A binder to this site on the bleomycin resistance protein from Algihabitans faces a mixed surface. The target's strands offer backbone groups that need hydrogen bonds alongside greasy side chains, while charged and aromatic residues lie close by. Covering it means displacing water without leaving polar groups unpaired.

The target sequence is MTAIDRPDYPDPDYACPVLPSLDVDETEAWFATLGFATLGRWEGYLMLGRGPLELHFWSCQDRAICEASGAYLQVGDVAAYDAAWRPLIEAPARIGPLEEKPWGMREFTLWDPHGNLFRVGTPAQAA

The starting binder, a nanobody, is EVQLVESGGGVVQPGGSLRLSCVASRIRKKASYFAWYRQTPGNQRDWLATIFYSGAAPYADSVKGRFTVSRDNAKNTVYLQMNSLRPEDTALYYCRDGRSEYWGQGTLVTVSS

This is the structural model for those sequences.
Amino acid sequence: MTAIDRPDYPDPDYACPVLPSLDVDETEAWFATLGFATLGRWEGYLMLGRGPLELHFWSCQDRAICEASGAYLQVGDVAAYDAAWRPLIEAPARIGPLEEKPWGMREFTLWDPHGNLFRVGTPAQAA
Amino acid sequence: EVQLVESGGGVVQPGGSLRLSCVASRIRKKASYFAWYRQTPGNQRDWLATIFYSGAAPYADSVKGRFTVSRDNAKNTVYLQMNSLRPEDTALYYCRDGRSEYWGQGTLVTVSS
Repeated sequence: MTAIDRPDYPDPDYACPVLPSLDVDETEAWFATLGFATLGRWEGYLMLGRGPLELHFWSCQDRAICEASGAYLQVGDVAAYDAAWRPLIEAPARIGPLEEKPWGMREFTLWDPHGNLFRVGTPAQAA
Repeated sequence: EVQLVESGGGVVQPGGSLRLSCVASRIRKKASYFAWYRQTPGNQRDWLATIFYSGAAPYADSVKGRFTVSRDNAKNTVYLQMNSLRPEDTALYYCRDGRSEYWGQGTLVTVSS
């Protein structure tokens, strides 16, 4: 591995979801309750981080776009995320049950207050 | 695993300056960014500035031109130089990096006549 680090990126490479928000201030506050911290703000744009998780939001006025948007959050320990986040989720946000899925993941579904869908998962253990 | 420790807070008169430091307890991997925040009682933490590994640094409008963030990658330390301080800058100041999931204790800055 060379000593050269990429500017403006975490190391290693990763992708960040860029999702719609009906109200960037509300999104910032809601995700703060889940342990995210703001990394930057510009007109109509918000960057949030929580450890290795990084989410960006753009200002949108169409709830249907939010309700059609989402991301997958692959995490090291989905049970820990479930335990930490489930008690904090209130309407209009929603959270589904933690289950093993046929595609080899143990995961739960989370909807933010604007309807973006997040799947949070960890690979399931076969044995 | 990496714990960040804030320091350098204190009492200063309006118009004064302070330099805050944030140092990692362990140096194993370089963080892609560090960010500074502040919090007053009863309010959320406000984002102030981020500095990326490249040295690029966006700032919140409330501090742009008065605060400067810098980093020393060899020391795994980030700094916040605060100039032209105002009473409304009184707050508990925190740093966080791209590997952190928790907040530190913060360092208190009081700006009063």

Numbering runs sequentially along each chain and follows no antibody scheme. All structures and outcomes here are computed predictions, untested by experiment.

At the start, the nanobody's framework lies against target residues Ala37 to Arg41, helped by the binding loops CDR1 and CDR2, while CDR3 reaches target Arg50 and Gly51. Each mutant is made from, and compared with, the best design so far, called the template. Mutations are always in the binder.

Glu101 in CDR3 forms a salt bridge with target Arg50. Is Glu101 to Pro predicted to improve on the template? No, it is a step backward. The mutant has no reliable pose, but proline removes the charge and restricts the backbone, and either could hurt.

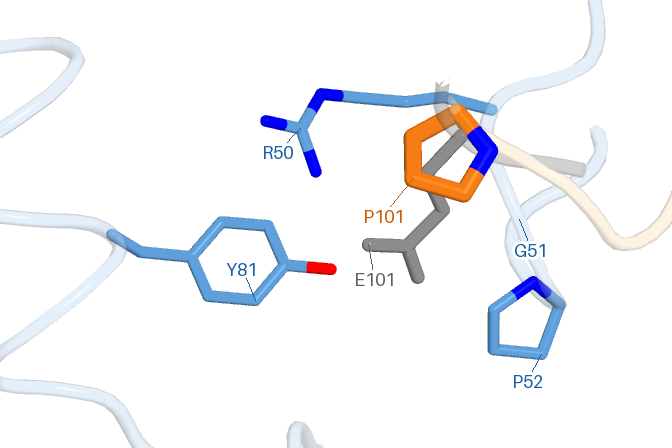
Glu101 to Pro near target Arg50, Gly51 and Tyr81, with the old side chain gray, the new one orange and target residues blue. These views use one predicted model apiece and draw its polar contacts as dashes; the description keeps to bonds found in a majority of the models.

Tyr33 in CDR1 rests on target Leu39, and Arg99 in CDR3 grazes target Gly51. What is the verdict on Tyr33 to Asp with Arg99 to Lys? Unfavorable, with weaker predicted binding. No dependable pose emerges. A carboxylate beside leucine is the likelier culprit, though the pair is not separated here.

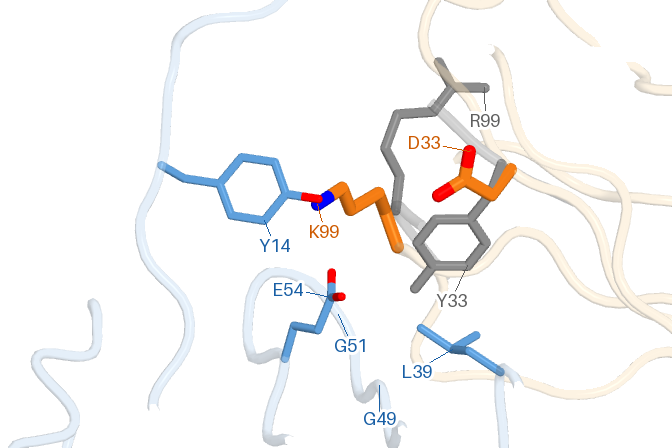
Tyr33 to Asp and Arg99 to Lys, with target Tyr14, Leu39 and Gly51.

Ala31 in CDR1 has no steady contact, and Gly98 in CDR3 only brushes target Gly51 and Pro52. What is the expected effect of Ala31 to Thr with Gly98 to Asn? They are expected to enhance binding, and both enter the template. Thr31 lies against target Asp11 and hydrogen-bonds to it, while Asn98 meets target Leu39. The pose shifts, so the backbones of binder Lys29 and Lys30 also bond to Asp11, and binder Tyr33 reaches target Met47. These gains apparently outweigh losing the Glu101 salt bridge and a bond from binder Arg96 to the backbone of target Gly35.

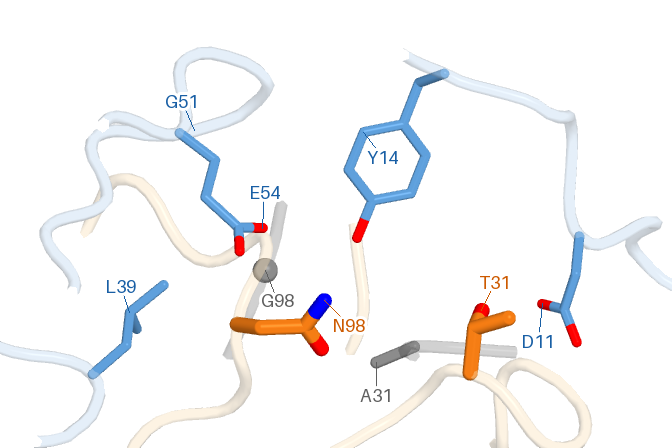
Ala31 to Thr and Gly98 to Asn, with target Asp11, Tyr14 and Leu39.

Ser100 in CDR3 shares a backbone-to-backbone hydrogen bond with target Gly51. What comes of Ser100 to Lys? A reduction in predicted binding. The mutant cannot be placed with confidence, and since the bond involves no side chain, the contacts do not explain the loss.

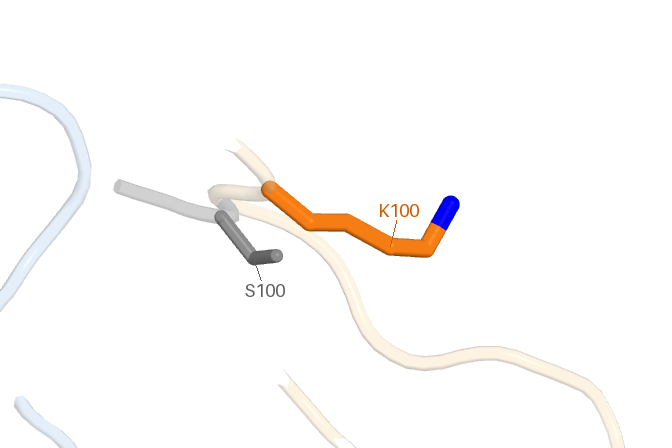
Ser100 to Lys laid onto the template's pose, with no target residue near enough to draw.

Arg99 lightly touches target Pro12, Tyr14, Gly51 and Pro52. Is modelled binding stronger or weaker with Arg99 to Glu? Weaker, and the pose is uncertain. The new negative charge may be unwelcome at a site that includes target Asp11 and Glu54.

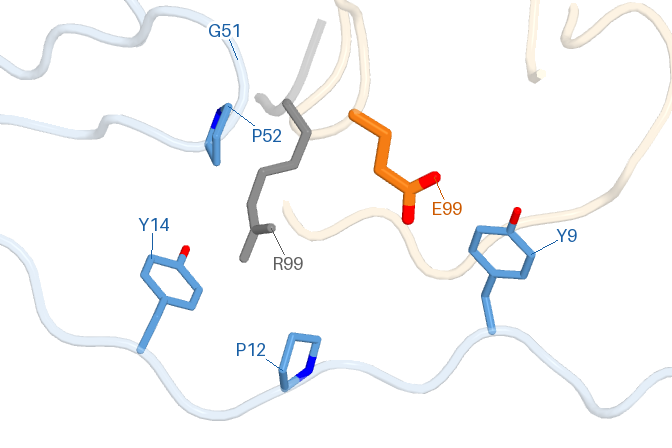
Arg99 to Glu laid onto the template's pose, with target Pro12, Tyr14 and Pro52.

Asn98 sits against target Leu39. Is returning Asn98 to Gly beneficial, detrimental or neutral? Detrimental, by prediction, with no settled pose. Because Thr31 stays, this reversal shows that Asn98 contributes in its own right, perhaps through its contact or by making the loop less floppy.

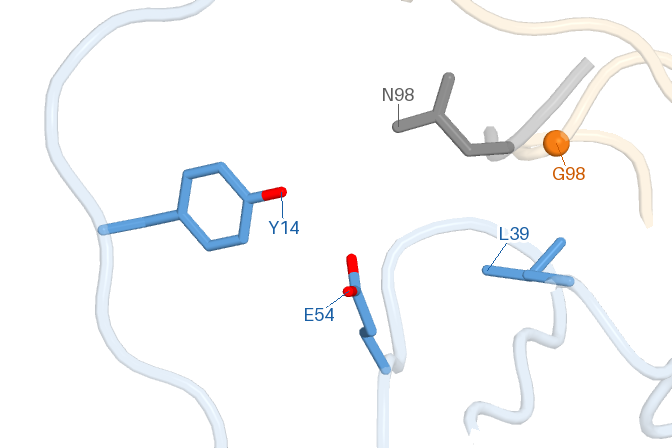
Asn98 to Gly, with target Tyr14, Leu39 and Glu54.

Arg28 in CDR1 skims target Tyr9 and Asp11, and Arg99 has its light contacts around target Pro52. Does Arg28 to Tyr with Arg99 to Trp improve on the template? No, it is a predicted setback. No trustworthy pose results. Lost positive charge or added bulk could be responsible, at either position.

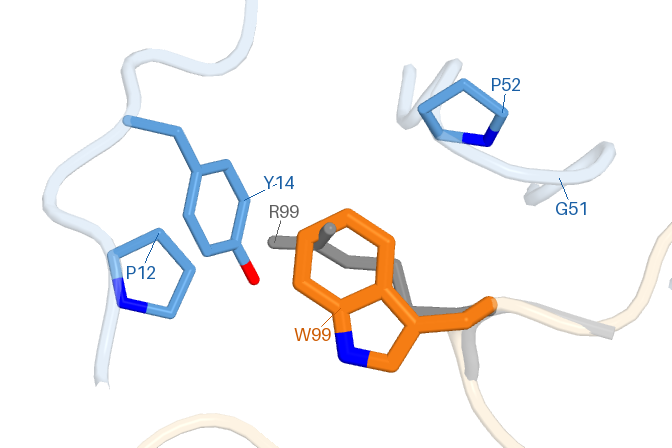
Arg99 to Trp, with target Pro12, Tyr14, Gly51 and Pro52.

Thr50 in CDR2 touches target Leu39 and hydrogen-bonds to its backbone. What is the verdict on Thr50 to Ile? Unfavorable, as computed binding weakens. The pose is unresolved, but isoleucine keeps threonine's branching while adding bulk and lacking its hydroxyl, which suggests that the hydrogen bond matters.

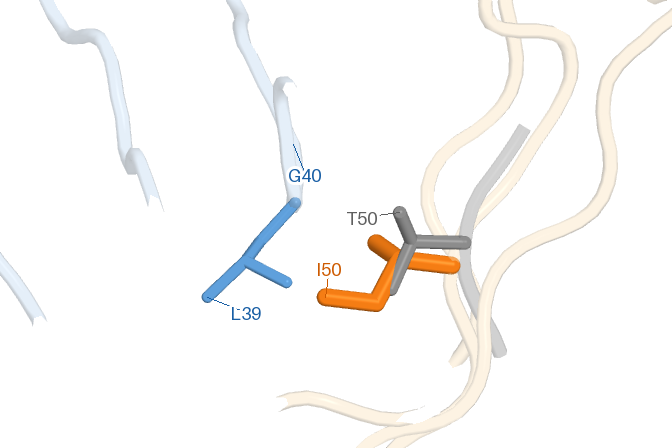
Thr50 to Ile, with target Leu39 and Gly40.

Ser100 still pairs with target Gly51 through the backbone. What should Ser100 to Val do to binding? It is expected to diminish it, and no clear pose is found. With lysine and valine both losing, small serine may best suit the loop shape that presents this backbone.

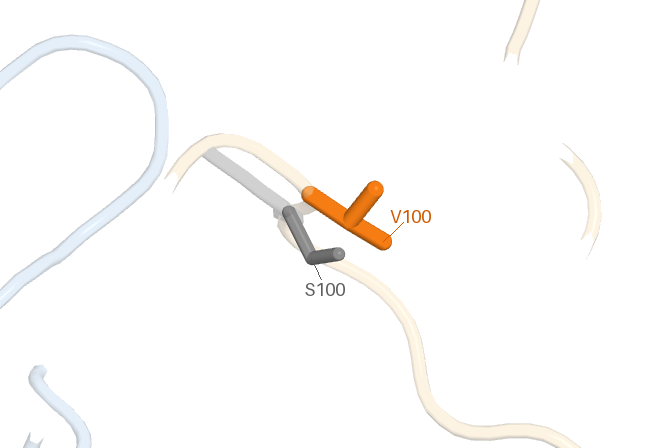
Ser100 to Val, with no target residue near enough to draw.

Asn98 contacts target Leu39, and Glu101 now leans on target Gly51. What comes of Asn98 to Gly with Glu101 to Ala? A large reduction in predicted binding, with no reliable pose. The glycine mutation alone costs less, so Glu101 seems useful even in a template without its salt bridge.

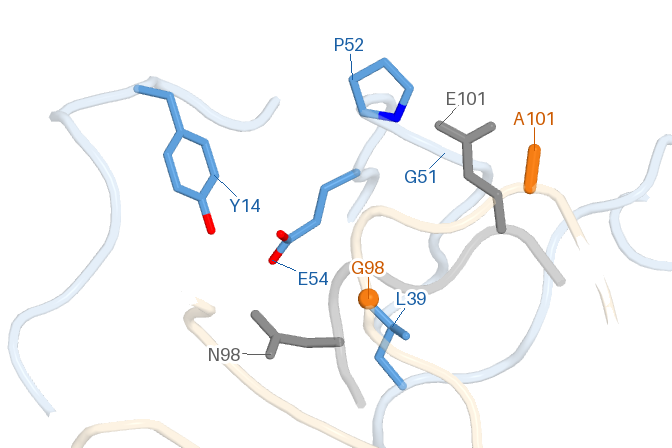
Asn98 to Gly and Glu101 to Ala, with target Leu39, Gly51 and Pro52.

Ser32 in CDR1 makes no lasting contact with the target. Is predicted binding stronger or weaker with Ser32 to Arg? Stronger, and Arg32 joins the template. It lies against target Tyr14 and hydrogen-bonds to it, probably spanning a gap that serine cannot. As the pose shifts, binder Trp47 bonds to the backbone of target Leu39, and binder Arg96 and Glu101 regain their original polar links. The backbone bonds from Lys29 and Lys30 to target Asp11 go, as does the contact of Tyr33 with target Met47.

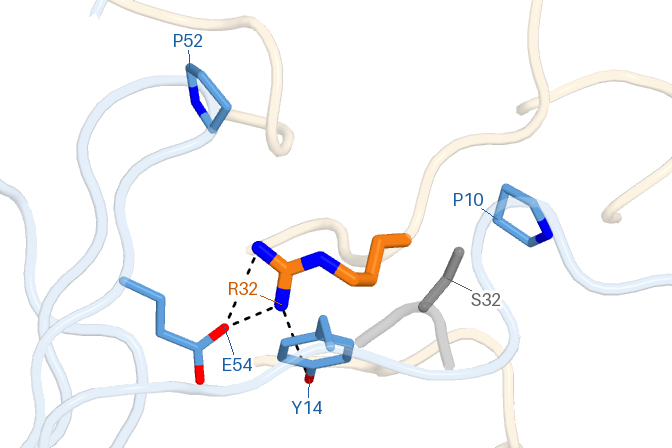
Ser32 to Arg, with target Pro10, Tyr14 and Glu54.

Arg32 now holds target Tyr14 by both packing and a hydrogen bond. Is Arg32 to Trp beneficial, detrimental or neutral? Strongly detrimental in the prediction. The mutant finds no convincing pose. Size alone is evidently not enough, and arginine's flexible reach and charged tip are probably what count.

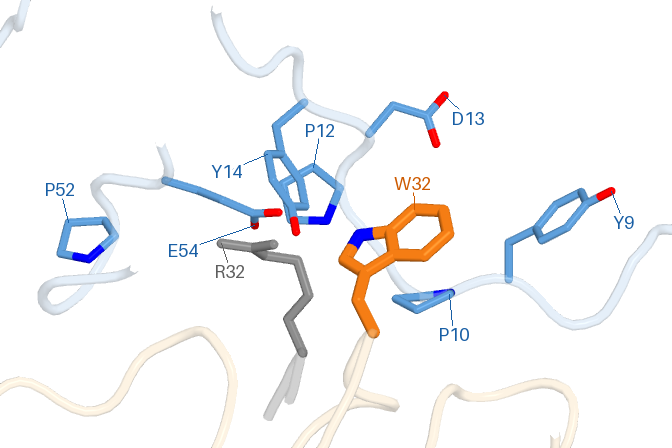
Arg32 to Trp, with target Pro10, Tyr14, Pro52 and Glu54.

Tyr33 rests on target Leu39, and Glu101 again bridges to target Arg50. Is Tyr33 to Phe with Glu101 to Asp predicted to be an improvement? No, it is a long step backward. Phe33 keeps the leucine contact, whereas Asp101 only grazes target Arg50 and Gly51. The shorter acid may reach too little of the target, but the missing tyrosine hydroxyl cannot be excluded as a cause.

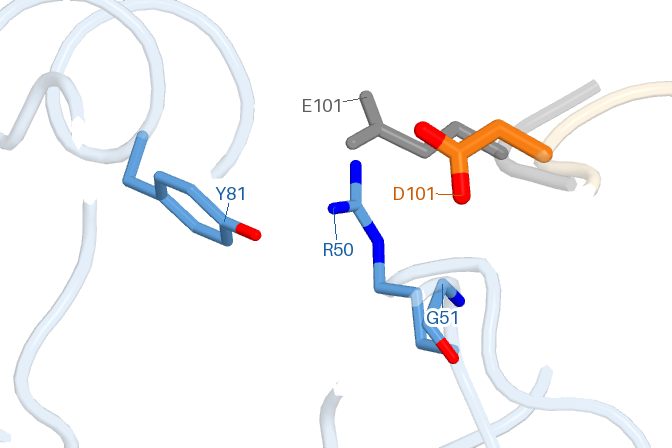
Glu101 to Asp, with target Arg50, Gly51 and Tyr81.

The template keeps Tyr33 against target Leu39. What is the verdict on Tyr33 to Leu? Favorable, with stronger predicted binding, so Leu33 is carried forward. It meets the same leucine in a shifted pose, where binder Pro58 gains contact with target Trp42 and Glu101 with target Gly51. The Glu101 salt bridge is lost, along with the bonds from binder Trp47 and Arg96 to the target backbone. A smaller nonpolar side chain may let the surfaces fit better, though the contacts alone do not explain the gain.

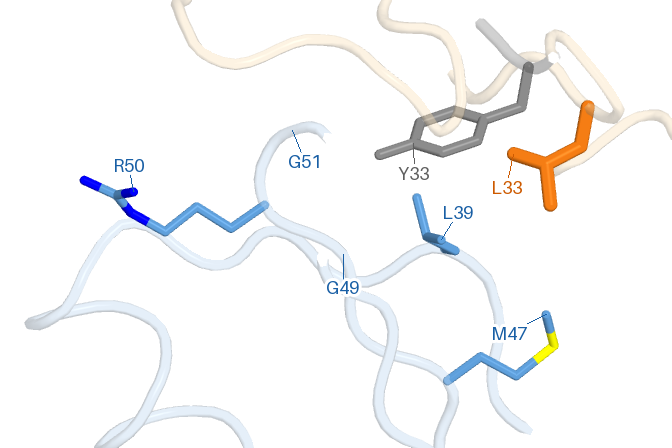
Tyr33 to Leu, with target Leu39, Met47 and Gly49.

Arg99 now lies against target Pro52. What is the expected effect of Arg99 to Lys alone? Essentially none, and the template stays. Lys99 forms a salt bridge with target Asp11, binder Lys30 meets target Pro10, and binder Gln44 touches target Ala29 and bonds to its backbone. Extra contacts need not mean a better design. The result also hints that Asp33 was at fault in the earlier pair, although the template differed.

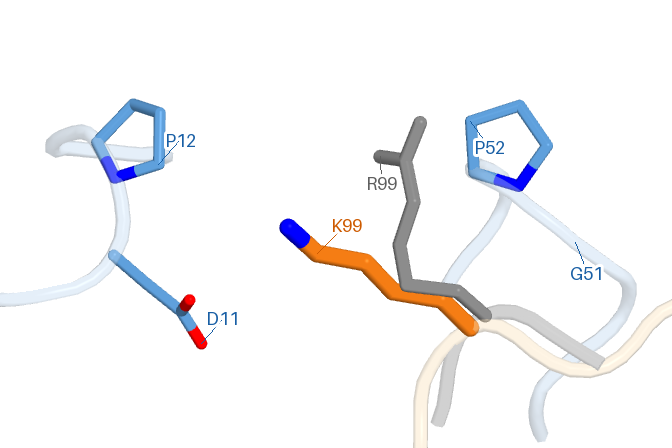
Arg99 to Lys, with target Asp11, Pro12 and Pro52.

Thr31 by now only brushes target Pro10. What comes of Thr31 to Asp? No meaningful shift in predicted binding, so threonine remains. Asp31 has no steady partner, suggesting that this position has become peripheral as the pose has moved.

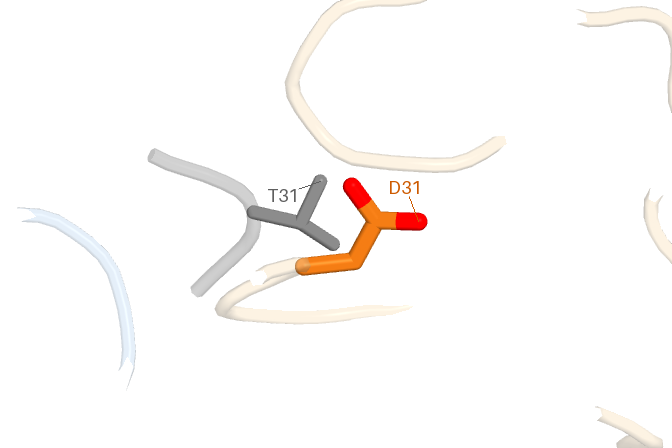
Thr31 to Asp, with no target residue near enough to draw.

Pro58 in CDR2 sits against target Trp42. Is computed binding stronger or weaker with Pro58 to Gly? Neither, and the template is unchanged. Gly58 makes no lasting contact, and binder Phe52 parts from target Met47, so proline's packing seems to add little.

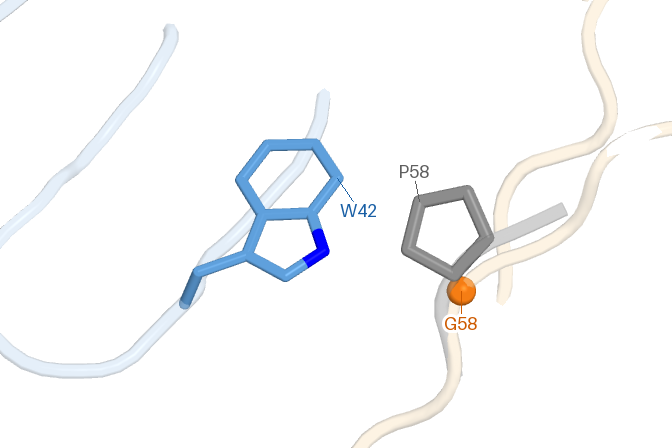
Pro58 to Gly, with target Trp42.

With proline still beside target Trp42, is Pro58 to Asn beneficial, detrimental or neutral? Beneficial, by prediction, and Asn58 enters the template. It keeps the tryptophan contact and adds a hydrogen bond to the backbone of target Arg41. That bond, which proline's side chain cannot make, is the likely source of the gain.

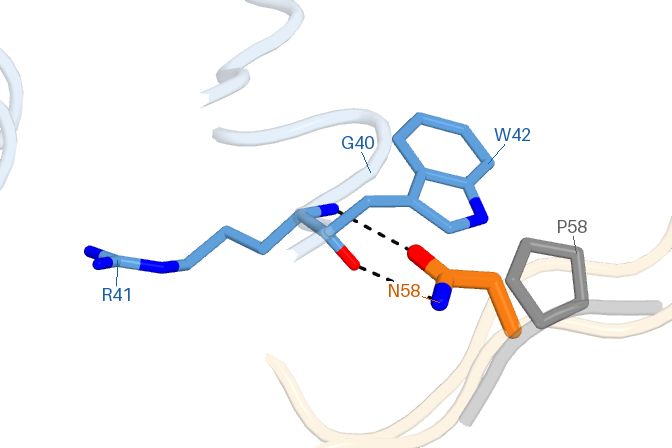
Pro58 to Asn, with target Gly40, Arg41 and Trp42.

Asn58 thus engages both the Arg41 backbone and Trp42 of the target. Does Asn58 to Trp improve on the template? No, it is a predicted step backward. Trp58 spreads over target Gly40, Trp42 and Met47, and binder Trp47 gains contact with target Leu39. However, the hydrogen bond disappears and binder Phe52 loses target Trp42 and Met47, so the big ring probably displaces a useful neighbor.

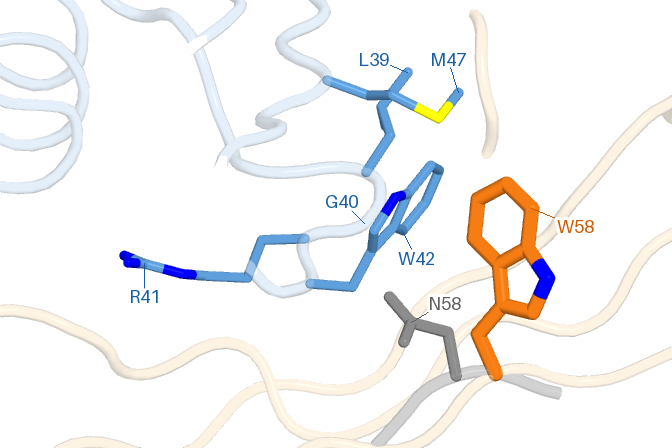
Asn58 to Trp, with target Gly40, Arg41, Trp42 and Met47.

The best design overall carries Ala31 to Thr, Ser32 to Arg, Tyr33 to Leu, Pro58 to Asn and Gly98 to Asn. It is predicted to bind far better than the starting nanobody, with moderate confidence in the modelled interface.

Its sequence is EVQLVESGGGVVQPGGSLRLSCVASRIRKKTRLFAWYRQTPGNQRDWLATIFYSGAANYADSVKGRFTVSRDNAKNTVYLQMNSLRPEDTALYYCRDNRSEYWGQGTLVTVSS

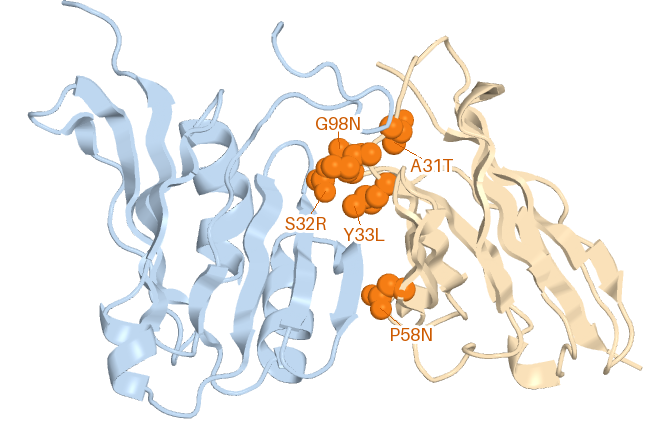
The whole final complex, with the target pale blue, the binder pale orange and side chains that differ from the start as orange spheres.

Against this target, the predictions favor compact polar side chains that hydrogen-bond to the strand backbone, as binder Thr50 does at target Leu39 and Asn58 at target Arg41. Framework Tyr37 bonds likewise at target Thr38. Nonpolar packing surrounds these bonds, with binder Leu33 on target Leu39, Phe52 on target Trp42 and Met47, Trp47 along the strand, and Trp103 on target Ala37.

Around target Asp11, Tyr14 and Glu54, they favor a long positive side chain at binder position 32, where arginine ends up bridging to both acids and bonding to the tyrosine. CDR3 does best with Asn98, which in the final model bonds to target Asp11, a positive residue at 99, serine at 100 beside target Gly51, and glutamate at 101 within reach of target Arg50. The predictions argue against tryptophan at 32 or 58, isoleucine at 50, glycine at 98, glutamate at 99, lysine or valine at 100, and proline at 101, and less certainly against an acid at 33 or a shorter side chain at 101.